# Designing a minibinder for a DUF3889 domain-containing protein

The target is a DUF3889 domain-containing protein from Ammoniphilus.

Target sequence: MKNSPRFFPRTFLTCLLLIFVFTQSIYAQEQEPDYAKWGEAAIAEVKKQYPESQETDYEYLGRKRVSQTESQDTFEFRVTTGGQKKLVRAYVSFHPQTNKLVRVRLTEVQP

Starting binder: SEEKLKELLKRGLKALEAAIERAKKDGRIGYNAFQRDYEGIATFKAYYRIDEDGNVNIISMRLIPKQ

Predicted complex (target, then binder):
Amino acid sequence: MKNSPRFFPRTFLTCLLLIFVFTQSIYAQEQEPDYAKWGEAAIAEVKKQYPESQETDYEYLGRKRVSQTESQDTFEFRVTTGGQKKLVRAYVSFHPQTNKLVRVRLTEVQP
Amino acid sequence: SEEKLKELLKRGLKALEAAIERAKKDGRIGYNAFQRDYEGIATFKAYYRIDEDGNVNIISMRLIPKQ
Repeated sequence: MKNSPRFFPRTFLTCLLLIFVFTQSIYAQEQEPDYAKWGEAAIAEVKKQYPESQETDYEYLGRKRVSQTESQDTFEFRVTTGGQKKLVRAYVSFHPQTNKLVRVRLTEVQP
Repeated sequence: SEEKLKELLKRGLKALEAAIERAKKDGRIGYNAFQRDYEGIATFKAYYRIDEDGNVNIISMRLIPKQ
């Protein structure tokens, strides 16, 4: 009697991801989301302050208008530093009409 | 090489699956991104969305070779 795999849902998910890759995802979705530019600025700053982290996962937490000349995108990263996982929020400010970067600020989030 | 890039794509997809499972466990509803660097060869990037029911929609996925 062989044990049934207890990871059946993970195997199914992996198959679904492979099917998506083969059928459509890469070619049909060449456009990046409009926040991706600011996400790249956040990644660059995270890599500067946390150079040990090789993976940078983030959640986009949204955009708010700070003033008529400043908007802010917020990203939350999982980073590894000194063997510890931390949450870091990146606040990316930009001018909404010129699309110029204003600043990037990182803050460690306490659990 | 093209064969190496295909191998890295498969490894990137497995890493993305794990990252999505972590994001679902953390309750990250909304727009997410995943990136993994493969030591000077390529960078795997993915943008995805998780809805309130836990369904995942891949927005874009690319393996970008470094030059």

All structures here are computer models, and every effect on binding is predicted from them rather than measured.

## Along the binder's first strand

The first candidate, D26N/A33E, gives a large predicted loss against the starting design. In that design, the binder's helical Asp26 forms a salt bridge with target Arg78, while Ala33, in the first strand, pairs its backbone with target Tyr58 and rests against that residue. The altered binder cannot be placed reliably, so there are no new contacts to inspect. Asparagine removes the charge facing Arg78, and glutamate may be too long and polar for the spot beside Tyr58, but either or both could be responsible. The starting design remains the current lead.

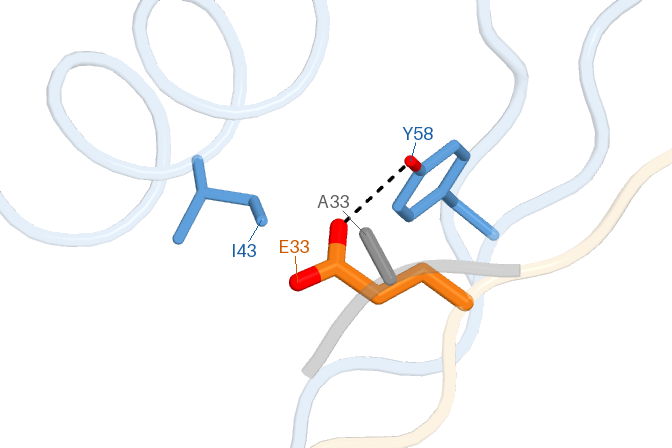
A33E beside target Ile43 and Tyr58, with the old side chain in gray, the new one in orange and target residues in blue. Dashes in these pictures mark polar contacts in a single prediction; some don't hold up in repeat predictions, and the text doesn't count them.

E21T/A33G comes out ahead in the prediction and becomes the current lead. Position 21, in the binder's helix, has no consistent contact with the target as either glutamate or threonine. Gly33 gives up alanine's packing against target Tyr58 but keeps the backbone hydrogen bond. Nearby, the backbone of binder Asn32 gains a hydrogen bond to target Tyr35, and binder Gln35 settles against target Ile43. The strand may be seated a little differently, though the gain cannot be assigned to either change alone.

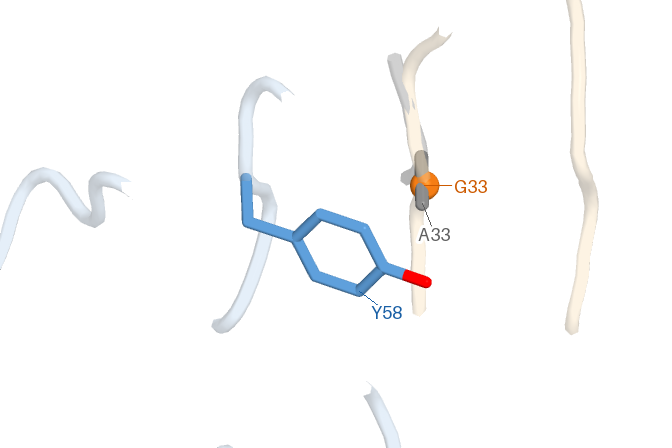
A33G next to target Tyr58.

With R36F, predicted affinity is about the same, and the current lead stays. Binder Arg36 lies against target Glu55 and forms a salt bridge with it, whereas phenylalanine keeps only the packing. Binder Gln35 gains backbone pairing with target Thr56, and binder Tyr48 hydrogen-bonds to target Asp57, which loses its salt bridge to binder Arg22. These differences may offset one another.

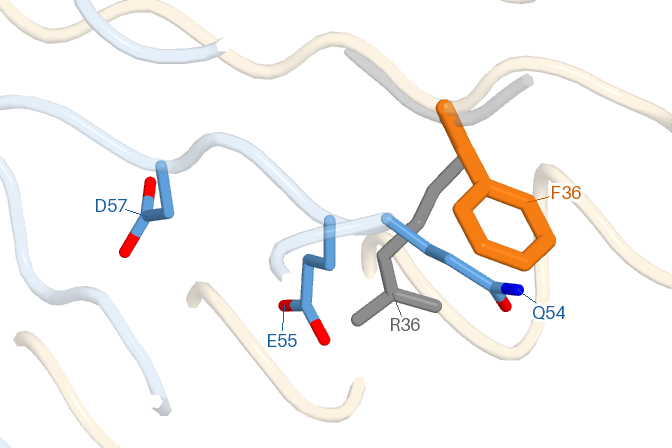
R36F with target Gln54, Glu55 and Asp57.

Q35I comes out level in the prediction and is not kept. Like the glutamine it replaces, binder Ile35 leans on target Ile43 and hydrogen-bonds through its backbone to target Thr56. Neither contact needs an amide side chain, which probably explains the tolerance. Next door, binder Arg36 stops packing against target Glu55.

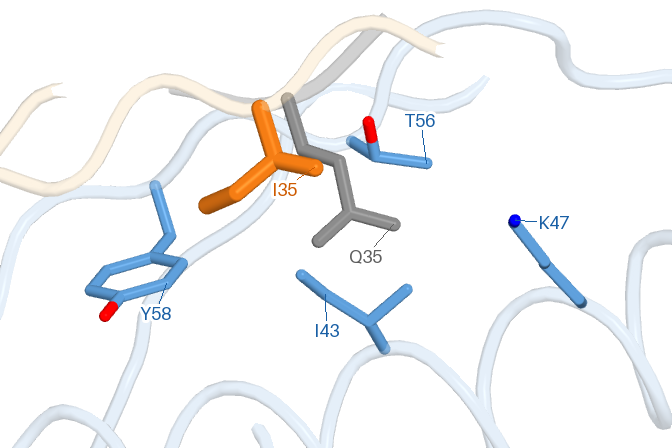
Q35I among target Ile43, Lys47, Thr56 and Tyr58.

## The second and third strands

S60K brings neither a predicted gain nor a loss, so the current lead is unchanged. Ser60, in the binder's third strand, only grazes the target loop at Gln29, Gln31, Glu32 and Pro33. Lysine might seem a good match for the glutamate there, but it merely brushes Gln31 and forms no salt bridge. Elsewhere, binder Arg22 loses its salt bridge to target Asp57, and binder Arg36 its packing against target Glu55.

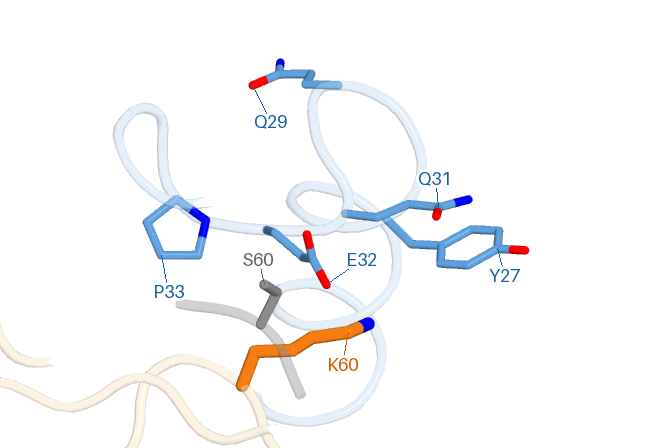
S60K near target Tyr27, Gln29, Gln31, Glu32 and Pro33.

Predicted affinity also holds steady with K45R, which is set aside. Lys45, in the binder's second strand, forms a salt bridge with Glu40 on a target helix. Arginine preserves the bridge and adds some packing against the same residue, so either positive side chain seems to serve. Among the other differences, binder Arg28 gains a hydrogen bond to the backbone of target Tyr58, and binder Arg22 is no longer close to the like charge of target Arg78.

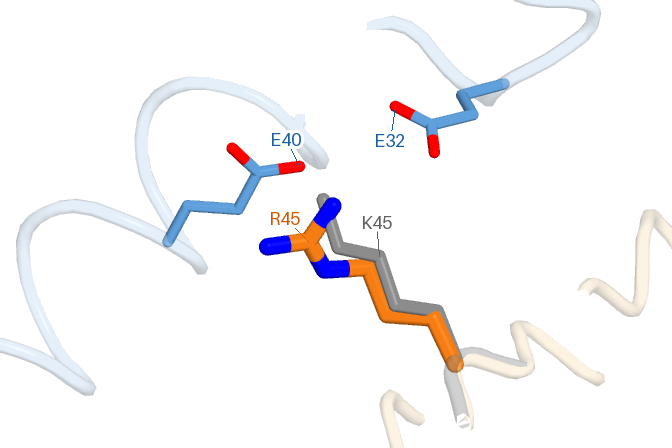
K45R with target Glu32 and Glu40, the old binder superimposed on the new pose.

S60F yields a predicted gain and takes over as the current lead. Where serine hardly reaches the target loop, phenylalanine lies against its Gln31 and Glu32. Both are polar residues, but their side chains have carbon stems that a nonpolar group can cover, and this is a plausible source of the gain. Binder Lys45 also picks up a salt bridge to target Glu32. As with K45R, binder Arg22 is no longer near target Arg78, and binder Arg36 stops packing against target Glu55.

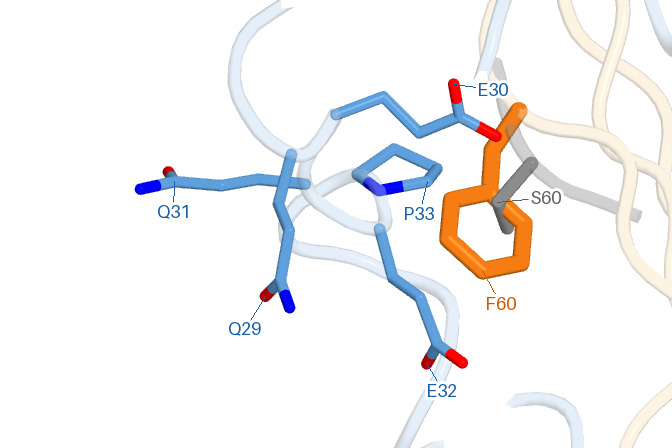
S60F against the target loop from Gln29 to Pro33.

## The helix and neighbouring positions

L13V/I59E leaves predicted affinity essentially unchanged, and neither change is carried forward. Leu13, in the binder's helix, rests on target Leu18, a contact the shorter valine does not maintain. In the third strand, binder Ile59 sits against target Pro33, whereas glutamate only skims target Glu30. Target Tyr35 also loses its hydrogen bond from the backbone of binder Asn32 and its packing with binder Tyr47. The contacts do not explain why so much can go without a predicted cost.

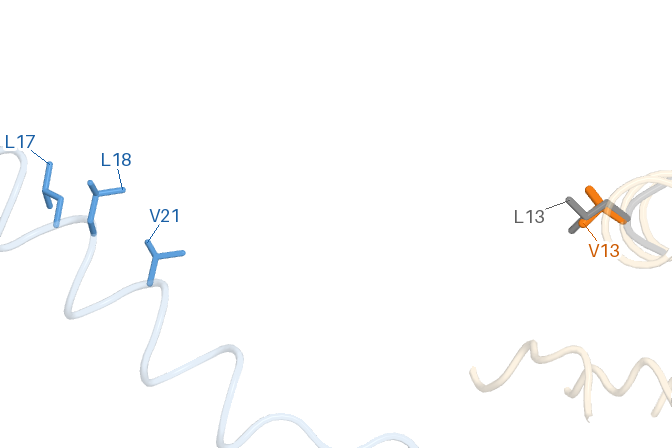
L13V facing target Leu17, Leu18 and Val21.

L9A is about even with the current lead in the prediction and is not adopted. The binder's helical Leu9 makes only glancing contact with target Val21, and alanine has no lasting contact at all. The binder's pose shifts, but the leucine appears to contribute little to the interface.

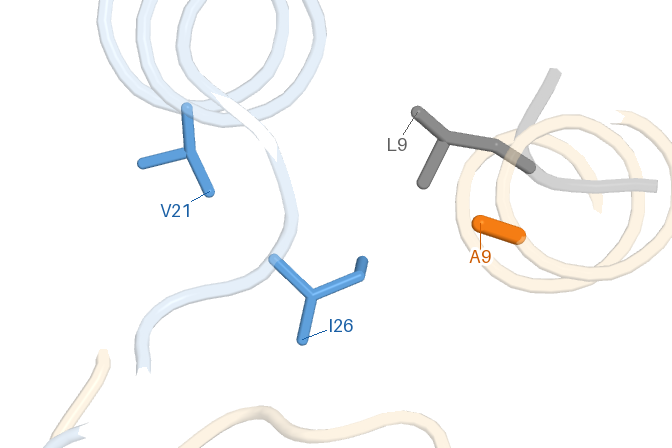
L9A near target Val21 and Ile26.

For A19G, too, the prediction shows no real difference, and the binder keeps its alanine. Both residues lie at the fringe of contact with target Asp57. Glycine generally makes a helix less stable, and here it brings no new interaction in return.

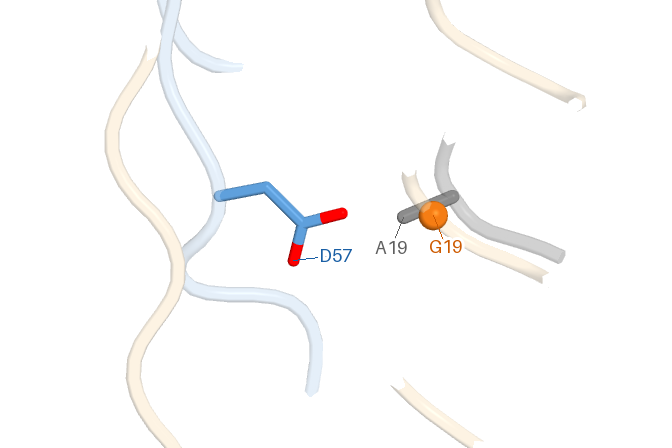
A19G beside target Asp57.

## Around the target's strand and the binder's loops

Predicted affinity is higher with N32H, which becomes the current lead. In the binder's first strand, Asn32 hydrogen-bonds through its backbone to target Tyr35. Histidine retains that bond and also lies against target Glu59, while Arg28, in the preceding binder loop, regains the salt bridge to target Glu76 seen in the starting design. The flat imidazole ring probably covers Glu59 better than the smaller amide does, and the restored bridge may help as well.

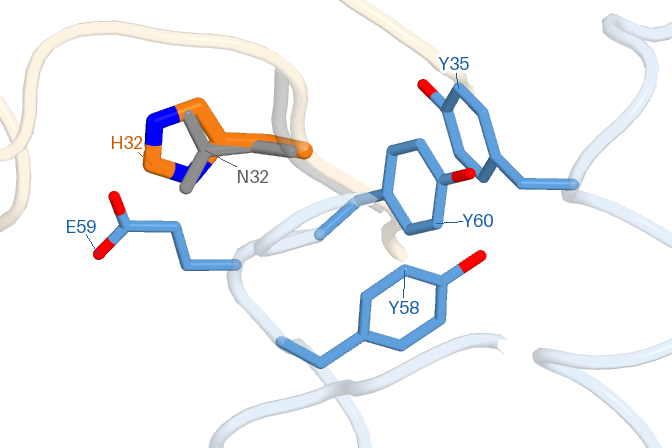
N32H with target Tyr35, Tyr58, Glu59 and Tyr60.

D53M makes no appreciable difference to predicted affinity and is dropped. Position 53 is in a binder loop, and neither aspartate nor methionine engages the target consistently. Trading a charge for a hydrophobic group presumably matters little so far from a partner.

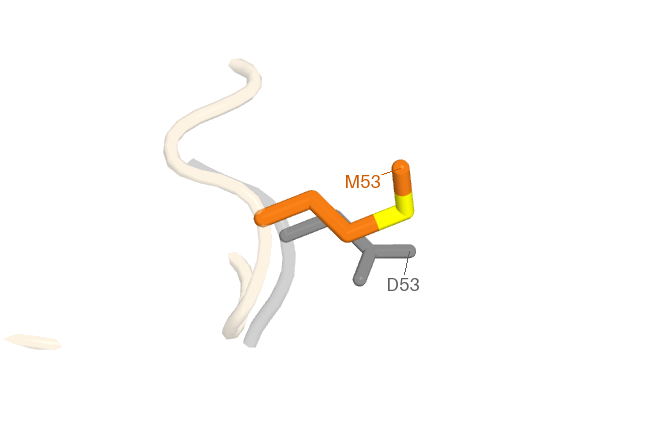
D53M, with no target residue close enough to be drawn.

R22Q/Y47M comes out behind in the prediction, so the current lead stands. Binder Arg22 forms a salt bridge with target Asp57 and, in this model, lies against target Arg78 despite their like charges. Glutamine holds on to neither. In the second strand, binder Met47 touches the same target residues as the tyrosine did: Glu32, Pro33, Tyr35 and Ala36. The salt bridge from binder Arg28 to target Glu76 also disappears.

The lost charge pairs are a tempting explanation, but the Arg22 bridge also vanishes with R36F and S60K at no net predicted cost. A flexible methionine may also fill its site less well than an aromatic ring. Neither change is tested alone, so the cause stays open.

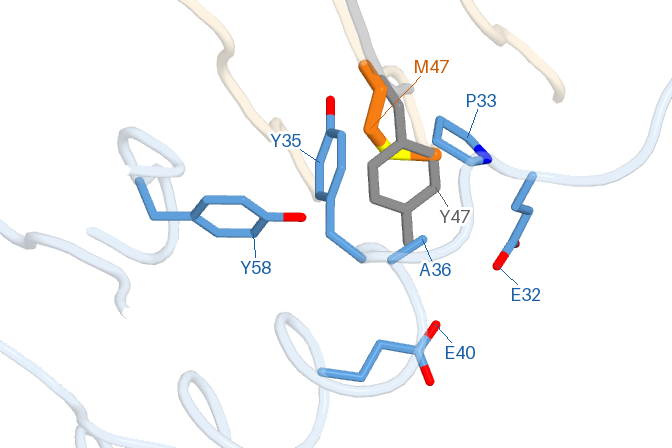
Y47M among target Glu32, Pro33, Tyr35, Ala36, Glu40 and Tyr58.

## The Glu30 to Pro33 loop and the first strand

F60V roughly matches the current lead in predicted affinity and does not replace it. In the current lead, binder Phe60 spans target Glu30, Gln31 and Glu32. Valine reaches only Glu32, which also gains a salt bridge from binder Arg62. Covering Glu32 may be enough, or the new bridge may make up for the smaller side chain.

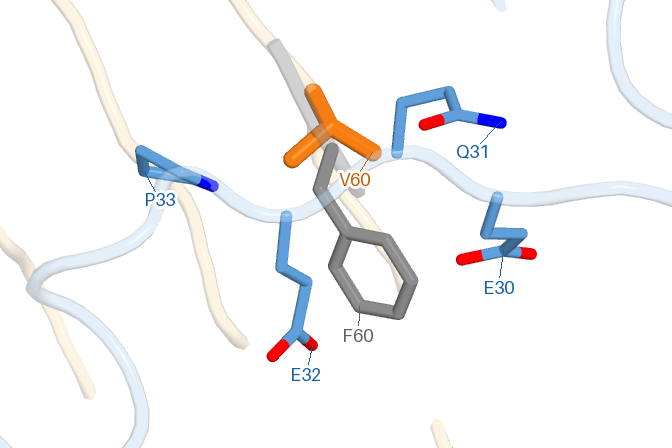
F60V beside target Glu30, Gln31, Glu32 and Pro33.

D37E is neutral in the prediction, and aspartate stays. At this position in the binder's first strand, either acid forms a salt bridge with target Lys47. The flexible lysine can probably accommodate the extra methylene group.

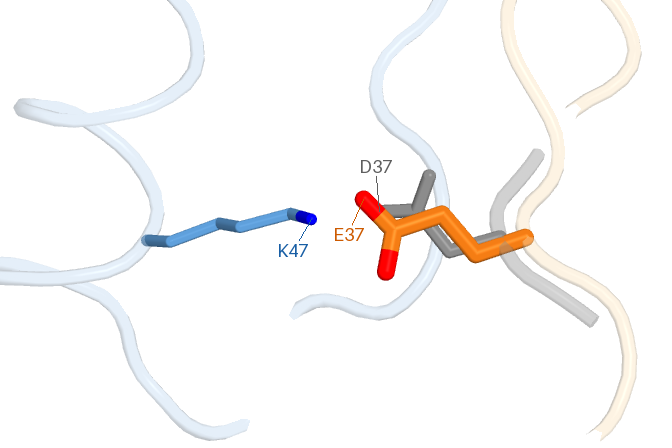
D37E opposite target Lys47.

The paired changes Q35Y/F60Y leave predicted affinity about where it is and are not retained. Binder Tyr35 keeps glutamine's contact with target Ile43 and its backbone hydrogen bond to target Thr56, and it extends to target Glu40. Binder Tyr60 covers target Glu30, Gln31 and Glu32, as phenylalanine does. However, binder Asp37 loses its salt bridge to target Lys47, which could cancel any benefit from the added packing.

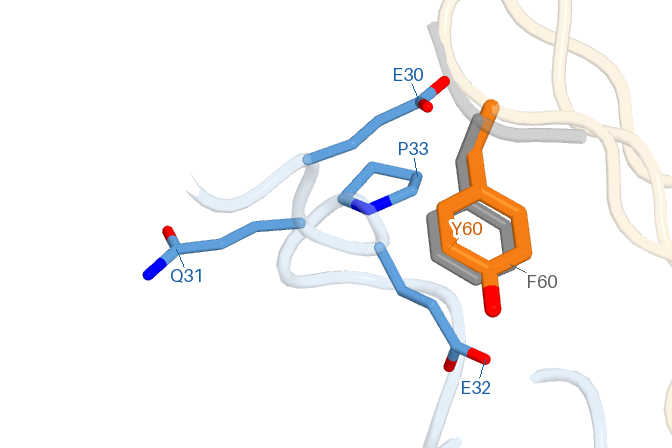
F60Y, from the paired changes, against target Glu30, Gln31, Glu32 and Pro33.

With F60L, the prediction is again a draw, and phenylalanine remains. Leucine, like valine, contacts target Glu32 and gives up Glu30 and Gln31, this time with no new salt bridge. That strengthens the inference that nonpolar contact with Glu32 matters more than an aromatic ring.

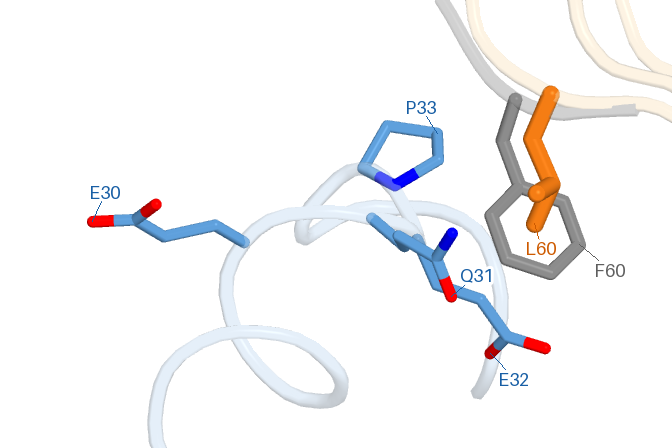
F60L next to target Glu30, Gln31, Glu32 and Pro33.

F60Y on its own ties with the current lead in the prediction and is not taken up. Tyrosine reproduces phenylalanine's contacts with target Glu30, Gln31 and Glu32, and its hydroxyl appears to add nothing. Taken with the Q35Y/F60Y candidate, this suggests that Q35Y is roughly neutral too.

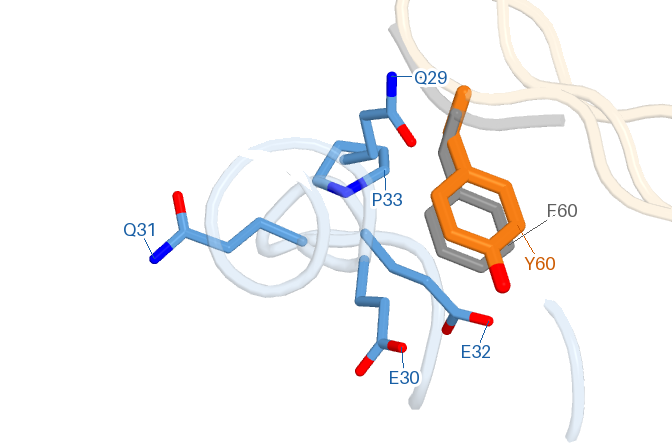
F60Y alone, along the target loop from Gln29 to Pro33.

G33A, which restores the starting residue, shows no clear predicted gain or loss, so glycine is kept. Alanine preserves the backbone pairing with target Tyr58 and again rests against that residue. The pose shifts, and the backbone of binder Gln35 gains a hydrogen bond to target Asp57. Binder Asp26 and Arg28 lose their salt bridges to target Arg78 and Glu76, respectively, and binder Tyr31 no longer lies against target Tyr35. Glycine therefore has no evident advantage in this background, another reason not to credit it alone for the predicted gain of E21T/A33G.

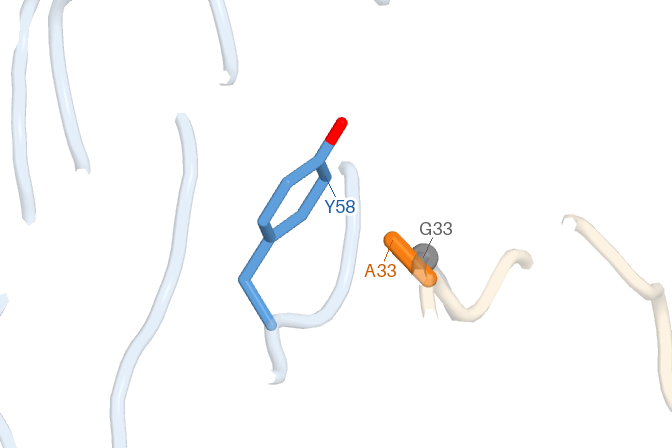
G33A next to target Tyr58.

## The complex as a whole

The best design carries E21T/N32H/A33G/S60F. It comes out far ahead of the starting design in the prediction, and its interface is modelled with confidence.

Final binder: SEEKLKELLKRGLKALEAAITRAKKDGRIGYHGFQRDYEGIATFKAYYRIDEDGNVNIIFMRLIPKQ

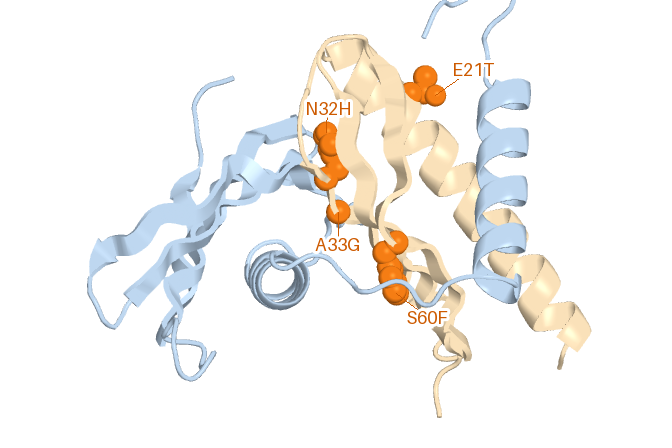
The final complex, with the target in pale blue, the binder in pale orange and side chains that differ from the start as orange spheres.

## What this target wants from a binder

The predictions favor a binder strand laid along the target's own. Binder Tyr31 and Gly33 pair their backbones with target Tyr60 and Tyr58, while Tyr31 packs against target Tyr35 and Tyr60, and binder Phe34 against target Asp57. At binder position 32, histidine is preferred to asparagine, probably because it covers target Glu59. Position 33 accepts the small residues glycine and alanine. Position 35, over target Ile43, tolerates glutamine, isoleucine or tyrosine.

Against the target's Glu30 to Pro33 loop, they favor nonpolar surface at binder position 60. Phenylalanine does better than serine, and tyrosine, leucine and valine do about as well as phenylalanine, whereas lysine offers no advance on serine. Binder Tyr47 lies against the same loop and the adjoining Tyr35 and Ala36. Binder Ile20, Ile58 and Met61 make hydrophobic contacts with the target's helical Leu13, Leu17, Phe20 and Val21, though their importance is untested.

Complementary charges complete the modelled interface. Binder Arg22 and Arg36 meet target Asp57, and binder Arg28 meets target Glu59 and Glu76. Binder Asp26 pairs with target Arg78, binder Asp37 with target Lys47, and binder Lys45 with target Glu32 and Glu40. Swaps that keep the charge at positions 37 and 45 are tolerated, Arg36 can be replaced, and several bridges come and go without a net predicted effect.

The combinations to avoid are D26N/A33E, a large predicted loss, and R22Q/Y47M, a smaller one. Since neither pair is separated, the cautious course is to keep Asp26, Arg22, Tyr47 and a small residue at position 33.